Researcher: The target is the [ribosomal protein bS18]-alanine N-acetyltransferase from Chloroflexota, possibly one domain of it, and the binder is a 76-residue minibinder.

Target sequence: MEIPDIQKVLEIDQSSFPNPWSKNAYEYEINQNLNSRPWVGIVNENEKEKILAFAVFWNILDEVHIGTFAVHTGYRNLRIGSYFLGKLLSISKNEGMVRALLEVRESNSFAIRLYESFGFQIDGIRKKYYRDNRENAILMSASLLENKRLDEFT

Starting design: MTEILRVKNLSEQEIEFIARRRGIDAEFLSVNEKLPSVVARLRASPEDMERFRKYMRRFAEEMRRRNGMTVEFEPD

Predicted starting complex, target first:
């Protein structure tokens, strides 16, 4: 992710989440946060590069945290999310991360199934965590060390 | 148990994520997104608070050279 990408990232973020991150938050992740891995997923369509997905991962000690992850709403049913997640987790493993961590809305069954397909397991529940609707957060983690699914994304 | 957390060179989003997994209820008292810096009131069991302090101090030590990260805990 580079500074010129932020406008498109904000469009995807705002259409994907009720509480999107600010422009300043993405600028910090790109320019100042040395533990950050801000990513975009790009496809070539009609001789144009198109941003279809974005993520911000944080390397904190030996654990990678998925801070935000989204695919463009028009493409969610096309397995783009599975490919993008698999590539990013493989990169995180190659950087020496041994575990991936995230939280997700309890109602987001599609995302939960996607994460489970990469070996994520439920670690716990934070009741009434999301301020907009007081929805629970599901806490999930996966080991990266012996994760055979990630061999598909080398 | 309650304590005051002061962090420099770590975002609110990162602090919230780390605290959430460790059973820490964080009330953000002051947030500067540009520096960044955060002041938060923490509520947790004594056991969860001790684990969180250890984790944050270890993380700040690792990040000091790269980000200039600092972390301080004070009695509320």
């Amino acid at each position: 992710m580079e500074i010129p990408d932020i406008q498109k990232v904000l469009e995807i973020d705002q259409s994907s989440f009720p509480n999107p991150w600010s422009k300043n938050a993405y600028e910090y992740e790109i320019n100042q946060n040395l533990n950050s891995r801000p990513w975009v997923g790009i496809v070539n369509e009609n001789e144009k590069e198109k941003i279809l997905a974005f993520a911000v991962f944080w390397n904190i000690l030996d654990e990678v945290h998925i801070g935000t992850f989204a695919v463009h709403t028009g493409y969610r049913n096309l397995r783009i999310g599975s490919y993008f997640l698999g590539k990013l987790l493989s990169i995180s493993k190659n950087e020496g991360m041994v575990r991936a961590l995230l939280e997700v809305r309890e109602s987001n069954s599609f995302a939960i199934r996607l994460y489970e397909s990469f070996g994520f397991q439920i670690d716990g529940i934070r009741k009434k965590y999301y301020r907009d609707n007081r929805e629970n957060a599901i806490l999930m983690s996966a080991s990266l060390l012996e994760n055979k699914r990630l061999d598909e994304f080398t | 148990m309650t304590e005051i957390l002061r962090v420099k060179n770590l975002s609110e989003q990162e602090i919230e994520f780390i605290a959430r997994r460790r059973g820490i209820d964080a009330e953000f008292l002051s947030v500067n997104e540009k520096l960044p810096s955060v002041v938060a009131r923490l509520r947790a069991s004594p056991e969860d608070m001790e684990r969180f302090r250890k984790y944050m101090r270890r993380f700040a030590e690792e990040m000091r050279r790269r980000n200039g990260m600092t972390v301080e805990f004070e009695p509320d």

How does the starting design sit?

Modeller: It has no reliable placement on the target. Every structure and outcome here is computed, with a prediction of the interface standing in for an assay. Each variant is compared with the parent sequence, the best design up to that point.

Researcher: What does Arg21Trp do, in the binder's first helix? The arginine has no contacts we can assign.

Modeller: It is predicted to strengthen binding greatly, and this becomes the parent sequence. The tryptophan lies against the target's Leu101, Glu103, Asp123, Leu139, Met140 and Ser141, with a backbone hydrogen bond to Arg126. Its broad ring probably anchors the helix on these partly hydrophobic strands.

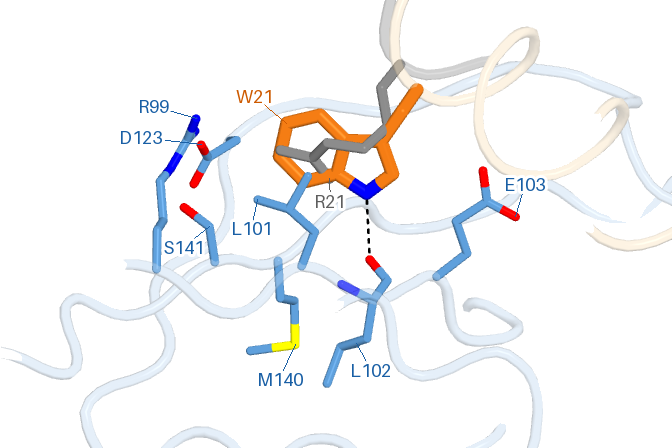
Arg21Trp near target Leu101, Glu103 and Met140, with the old side chain gray, the new one orange and target residues blue. These views use one predicted model apiece and draw its polar contacts as dashes; the discussion ignores those that don't recur across predictions.

Researcher: And Arg22Gln/Phe59Met? Arg22 forms a salt bridge with target Glu63, while Phe59, in the second helix, rests on target Asn35 and Ile60.

Modeller: Predicted binding strengthens, so both carry forward. Gln22 gives up the salt bridge and only grazes target Arg126, while Met59 keeps Ile60. The binder's Arg20, Lys34 and Asn67 gain contacts as others are lost. The binder may settle better overall, but neither substitution can be credited alone.

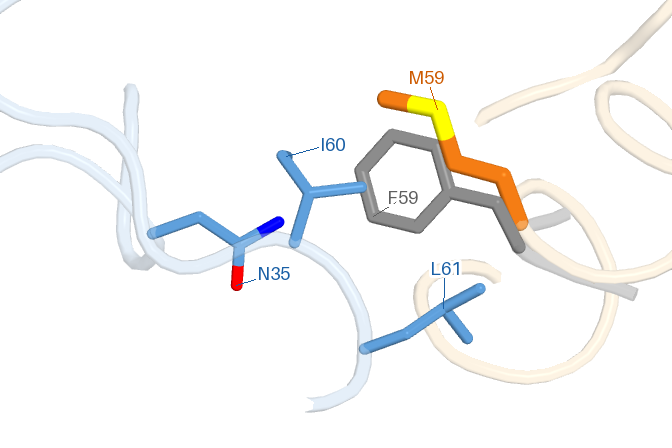
Phe59Met beside target Asn35, Ile60 and Leu61.

Researcher: What about Leu10Ile/Phe17Tyr/Arg58Met? Leu10 brushes target Tyr28, and Arg58 lies on target Leu61. Phe17 sits among the target's Trp58, His65, Leu101, Leu102 and Glu103.

Modeller: This is predicted to weaken binding severely, leaving no dependable pose. The added hydroxyl may not fit Phe17's largely nonpolar site, though the other substitutions could contribute.

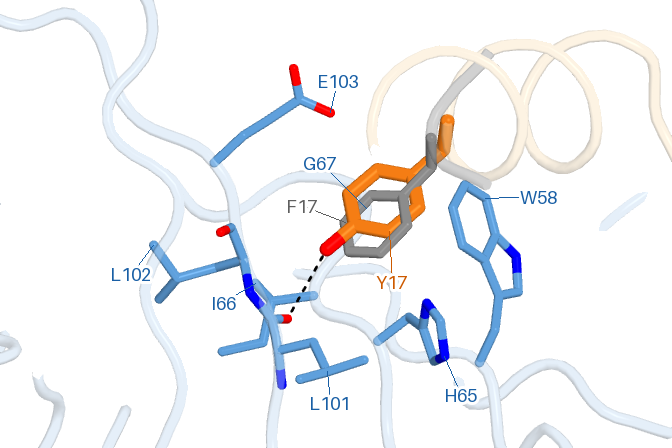
Phe17Tyr among target Trp58, His65 and Leu101.

Researcher: Consider Glu14Gln/Glu62Tyr/Met63Phe. Glu14 hydrogen-bonds to target Tyr28 and Asn33, touches Trp58 and sits near the like-charged Glu29. Glu62 contacts target Leu61, and Met63 target Asn35 and Ile60.

Modeller: Predicted binding is essentially unchanged, and the parent sequence stays. Gln14 keeps Asn33 and Trp58, shedding both the repulsion and the Tyr28 bond, which may offset each other. The new rings touch the same partners as their predecessors.

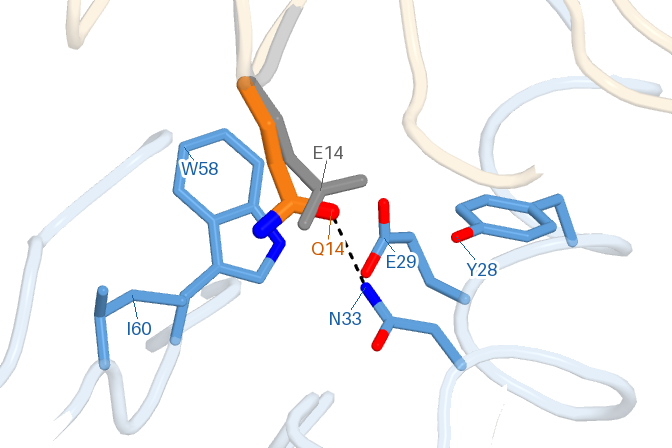
Glu14Gln near target Tyr28, Glu29 and Asn33.

Researcher: How does Glu14Val/Arg20Trp fare? Glu14 has those same contacts. Arg20 forms a salt bridge with target Glu103, hydrogen-bonds to Tyr129, makes a backbone bond with Arg126 and touches Leu139.

Modeller: Binding is predicted to weaken sharply, and the placement becomes uncertain. Valine cannot make side-chain hydrogen bonds and tryptophan cannot form a salt bridge, so either loss could be responsible.

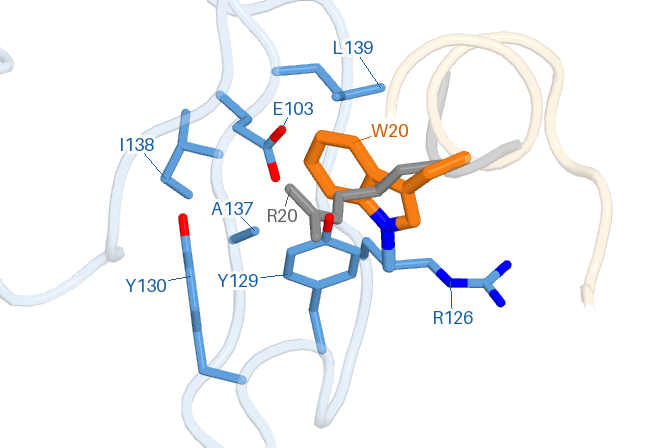
Arg20Trp near target Glu103, Arg126 and Tyr129.

Researcher: And Glu16Phe/Ile18Thr/Met59Ile? On the target, Glu16 touches Tyr129, Ile18 skims His65 and Met59 meets Ile60.

Modeller: The prediction is much weaker binding. All keep their partners, and Ile59 adds target Leu61, but the binder's Glu14, Arg20 and Lys34 each lose a contact. Threonine and isoleucine branch close to the backbone and might disturb helix packing; the contacts do not settle the cause.

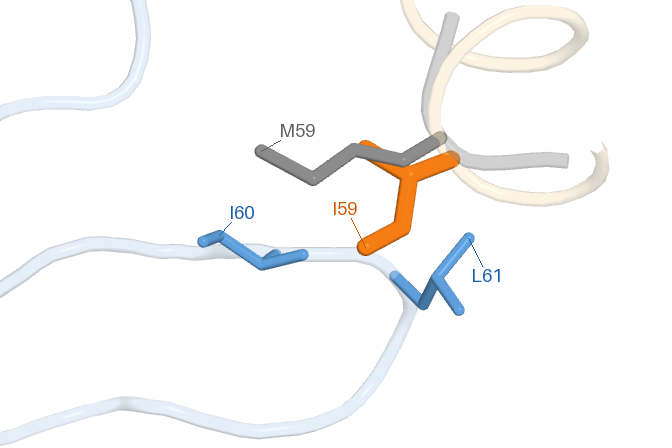
Met59Ile beside target Ile60 and Leu61.

Researcher: What happens with Ser11Asp/Glu16Val/Arg20Lys? Ser11 rests on target Tyr28, Glu16 on Tyr129, and Arg20 links Glu103, Arg126 and Tyr129.

Modeller: Predicted binding weakens drastically, with no trustworthy pose. Lysine keeps the charge but lacks arginine's flat, multiply hydrogen-bonding tip. That may matter, as might placing Asp11 near the target's acidic Glu29.

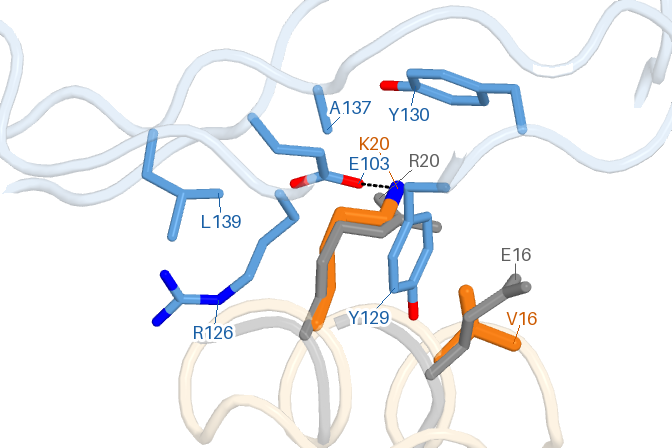
Arg20Lys and Glu16Val near target Glu103, Arg126 and Tyr129.

Researcher: Take Glu14Gln/Asn32Asp/Glu62Asp. Glu14 still bonds to target Tyr28 and Asn33 near Glu29, Asn32 has no lasting target contact, and Glu62 touches target Leu61.

Modeller: These are predicted to strengthen binding and enter the parent sequence. Gln14 retains Asn33 and Trp58, Asp62 retains Leu61, and Asp32 still has no steady partner. Arg20 loses its packing against target Arg126 and Leu139. Relieving repulsion from Glu29 may help, but Glu14Gln also appeared in an unchanged variant, so its companions probably matter.

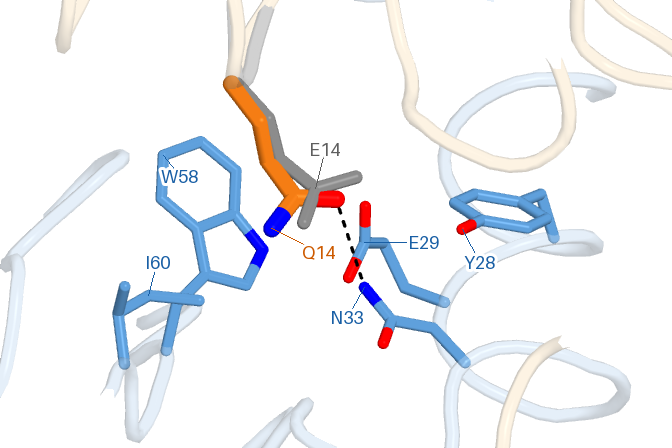
Glu14Gln near target Glu29, Asn33 and Trp58.

Researcher: What of Trp21Phe/Leu35Gln/Arg58Lys? The binder's Trp21 covers the patch around target Leu101 and Leu139, Leu35 grazes target Gln32, and Arg58 touches target Leu61.

Modeller: Binding is predicted to weaken. Phe21 adds target Leu102 but no longer reaches Asp123 or Met140. Gln35 has no steady contact, and Lys58 keeps Leu61. The smaller ring plausibly fills the patch less well, though it is not tested alone.

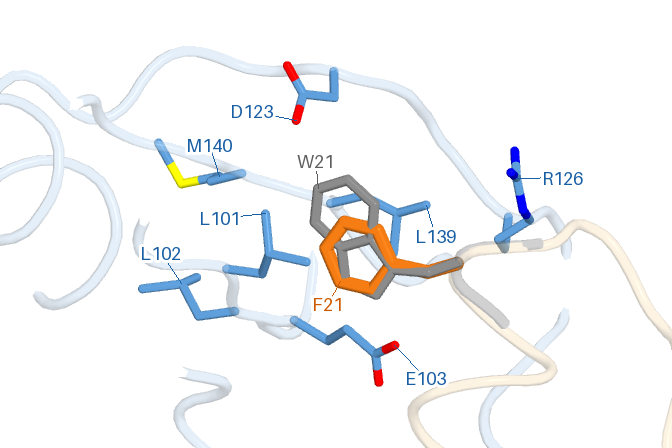
Trp21Phe near target Leu101, Asp123 and Met140.

Researcher: And Gln13Pro? This first-helix glutamine lies against the target's own Trp21 and Trp58.

Modeller: Proline here is predicted to weaken binding. It touches both tryptophans too, so the contacts offer no explanation. Its rigid ring may alter how the helix begins.

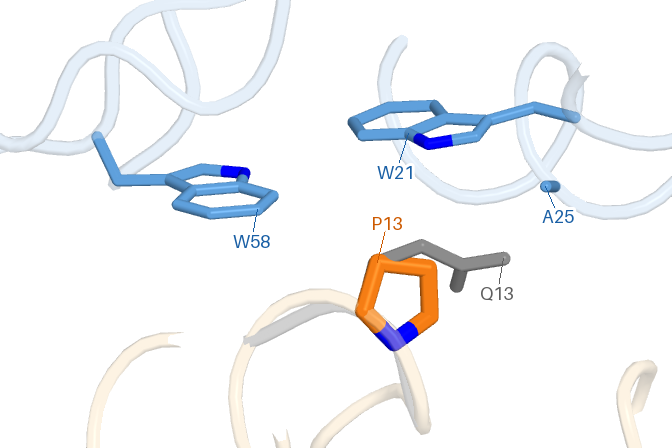
Gln13Pro beside target Trp21, Ala25 and Trp58.

Researcher: How about Gln14Met/Trp21Tyr/Asp62Tyr? Gln14 bonds to target Asn33 and touches Trp58, the binder's Trp21 spans target Leu101 to Met140, and Asp62 meets target Leu61.

Modeller: A large weakening of binding is predicted. Met14 and Tyr62 both reach target Ile60, but the bonds from Gln14 and Asn67 to Asn33 disappear. Tyr21 gains hydrogen bonds with target Glu103 and Asp123 while losing Met140. The new contacts seem poor compensation for the old.

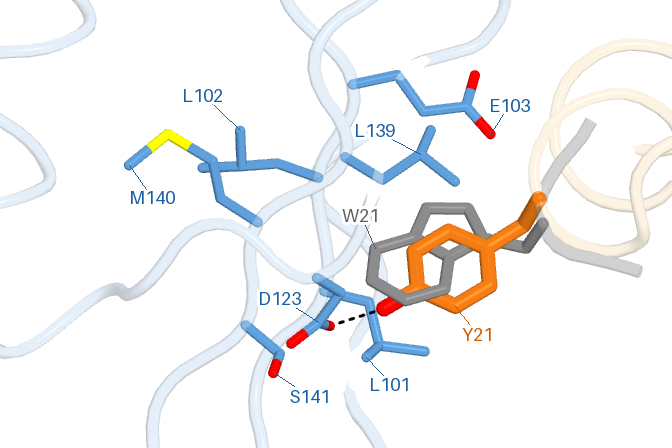
Trp21Tyr near target Glu103, Asp123 and Met140.

Researcher: What does Phe17Asn/Trp21Met/Lys34Arg do? Both rings pack against target Leu101 and Glu103, while Lys34 touches target Asn24 and makes a backbone bond with Gln32.

Modeller: Binding is predicted to weaken heavily, and no convincing pose remains. Removing both rings probably strips out the hydrophobic center of the interface, although Arg34's share is unknown.

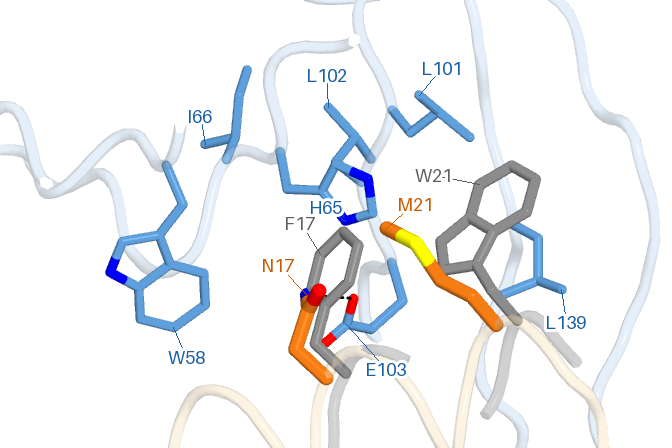
Trp21Met and Phe17Asn near target Trp58, Leu101 and Leu139.

Researcher: And Ser11Pro/Gly23Leu/Met59Phe? Ser11 contacts target Tyr28, loop residue Gly23 just reaches target Arg126, and Met59 lies on target Ile60.

Modeller: Predicted binding becomes far weaker. Each keeps its partner and Phe59 adds target Asn35, but Gln14 switches from Asn33 to Asn35, and the binder's Trp21 loses its backbone bond to Arg126. Changing the loops at both ends of the first helix may shift it.

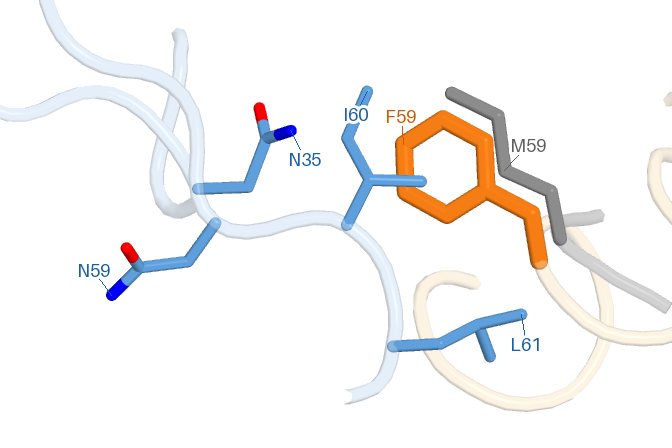
Met59Phe beside target Asn35, Ile60 and Leu61.

Researcher: What about Arg66Lys? The arginine, in the second helix, only brushes target Leu34 and Asn35.

Modeller: Predicted binding stays about level, so the parent sequence is kept. Lysine rests on Leu34, and this peripheral position seems to accept either basic side chain.

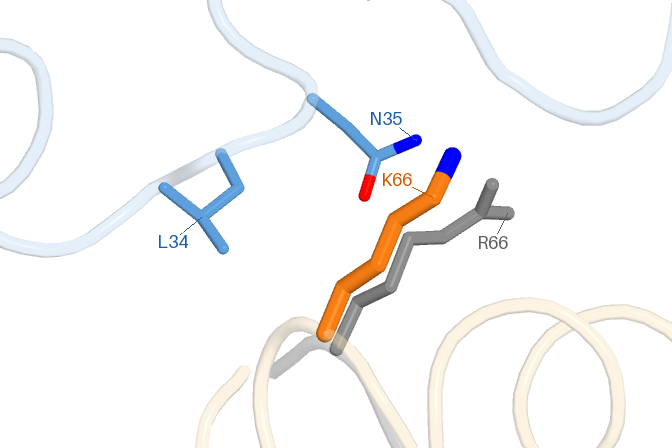
Arg66Lys near target Leu34 and Asn35.

Researcher: And Glu3Lys/Arg66Lys/Asp76Asn? Arg66 has those same faint contacts, and neither acidic residue steadily touches the target.

Modeller: Together they are predicted to strengthen binding, and all carry forward. Lys66 hydrogen-bonds to the backbone of target Leu61. Glu16 packs against target Tyr129, and Arg20 against Arg126 and Leu139, while Asn67 loses its hydrogen bonds. Since Arg66Lys alone makes little difference, Lys3 and Asn76 probably contribute despite lacking steady contacts, perhaps through overall charge or the binder's fold.

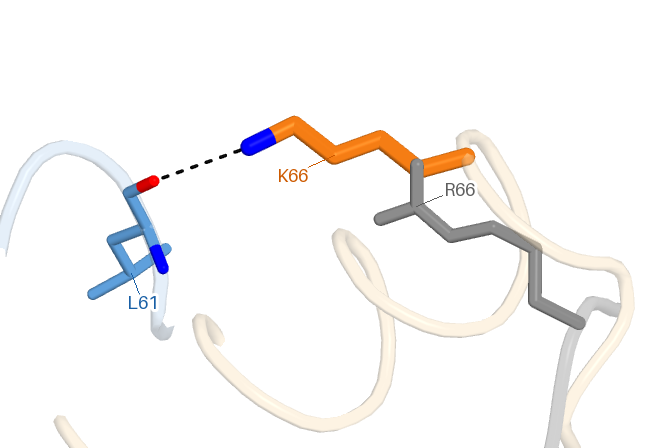
Arg66Lys beside target Leu61, with the old binder laid onto the new pose.

Researcher: How does Leu10Ala/Met63Phe compare? Leu10 grazes target Tyr28, and Met63 rests on target Asn35.

Modeller: It is predicted to weaken binding substantially. Ala10 makes a backbone bond with Tyr28 and Phe63 adds target Ile60, but the binder's Glu33 loses target Ser22 and Asn24, and Glu16 its packing on Tyr129. Phe63 appeared earlier without net harm, which suggests that Leu10's bulk may support the binder's shape.

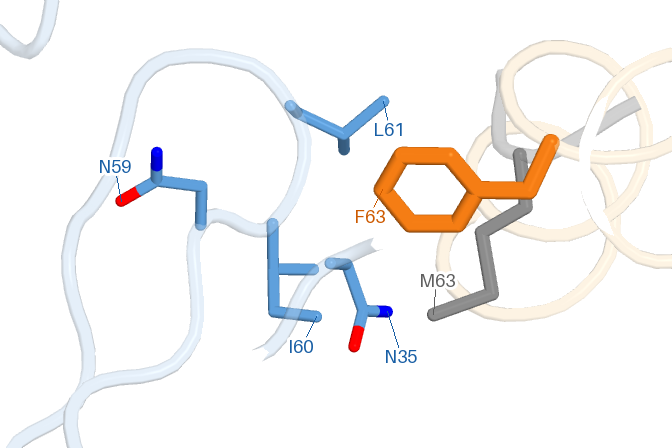
Met63Phe near target Asn35, Ile60 and Leu61.

Researcher: And Leu10Val/Met59Ile? Leu10 skims target Tyr28, and Met59 touches target Ile60.

Modeller: Weaker binding is predicted. Val10 still skims Tyr28 and Ile59 adds target Leu61, but the binder's Glu16, Lys34 and Tyr55 lose packing contacts. Either branched replacement might nudge the pose.

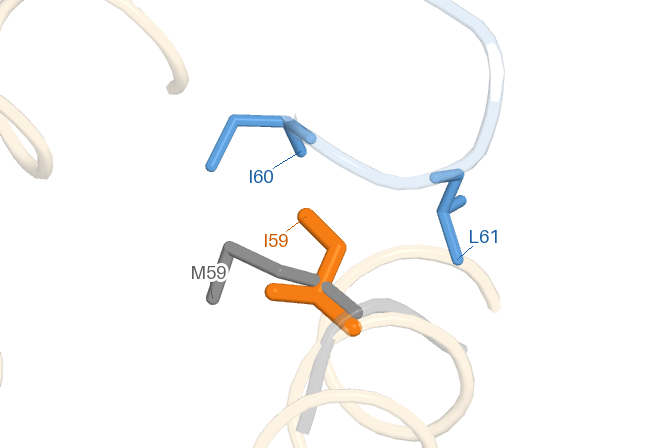
Met59Ile against target Ile60 and Leu61.

Researcher: Which design comes out best overall?

Modeller: The one combining Glu3Lys/Glu14Gln/Arg21Trp/Arg22Gln/Asn32Asp/Phe59Met/Glu62Asp/Arg66Lys/Asp76Asn. It has a confidently modelled interface and is predicted to bind far more strongly than the start.

Final design: MTKILRVKNLSEQQIEFIARWQGIDAEFLSVDEKLPSVVARLRASPEDMERFRKYMRRMAEDMRRKNGMTVEFEPN

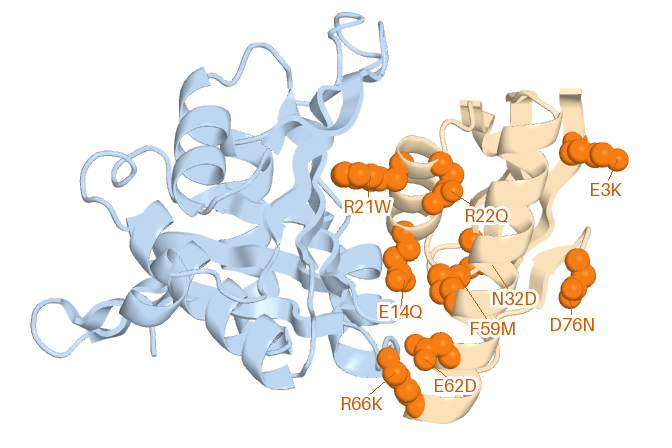
The final complex, with the target pale blue, the binder pale orange and side chains that differ from the start as orange spheres.

Researcher: So what does this target want from a binder?

Modeller: The predictions favor a helix with two aromatic anchors: Trp21 over target Leu101, Leu139 and Met140, and Phe17 among target Trp58, His65 and Leu101. Around them, they favor Arg20 pairing with target Glu103 and Tyr129, a neutral Gln14 bonding to target Asn33, and Gln13 against the target's tryptophans. The second helix covers target Ile60 and Leu61, with Tyr55 bonding to target Glu63 and His65, a flexible Met59, and Asp62 and Lys66 bonding to Leu61's backbone.

They disfavor proline at binder position 13 and variants that replace either anchor or Arg20, shrink Leu10, or put isoleucine at 59. Most of that evidence comes from combined substitutions, with Trp21 the clearest individual gain. Extra contacts at the edge are often not enough when established ones slip elsewhere.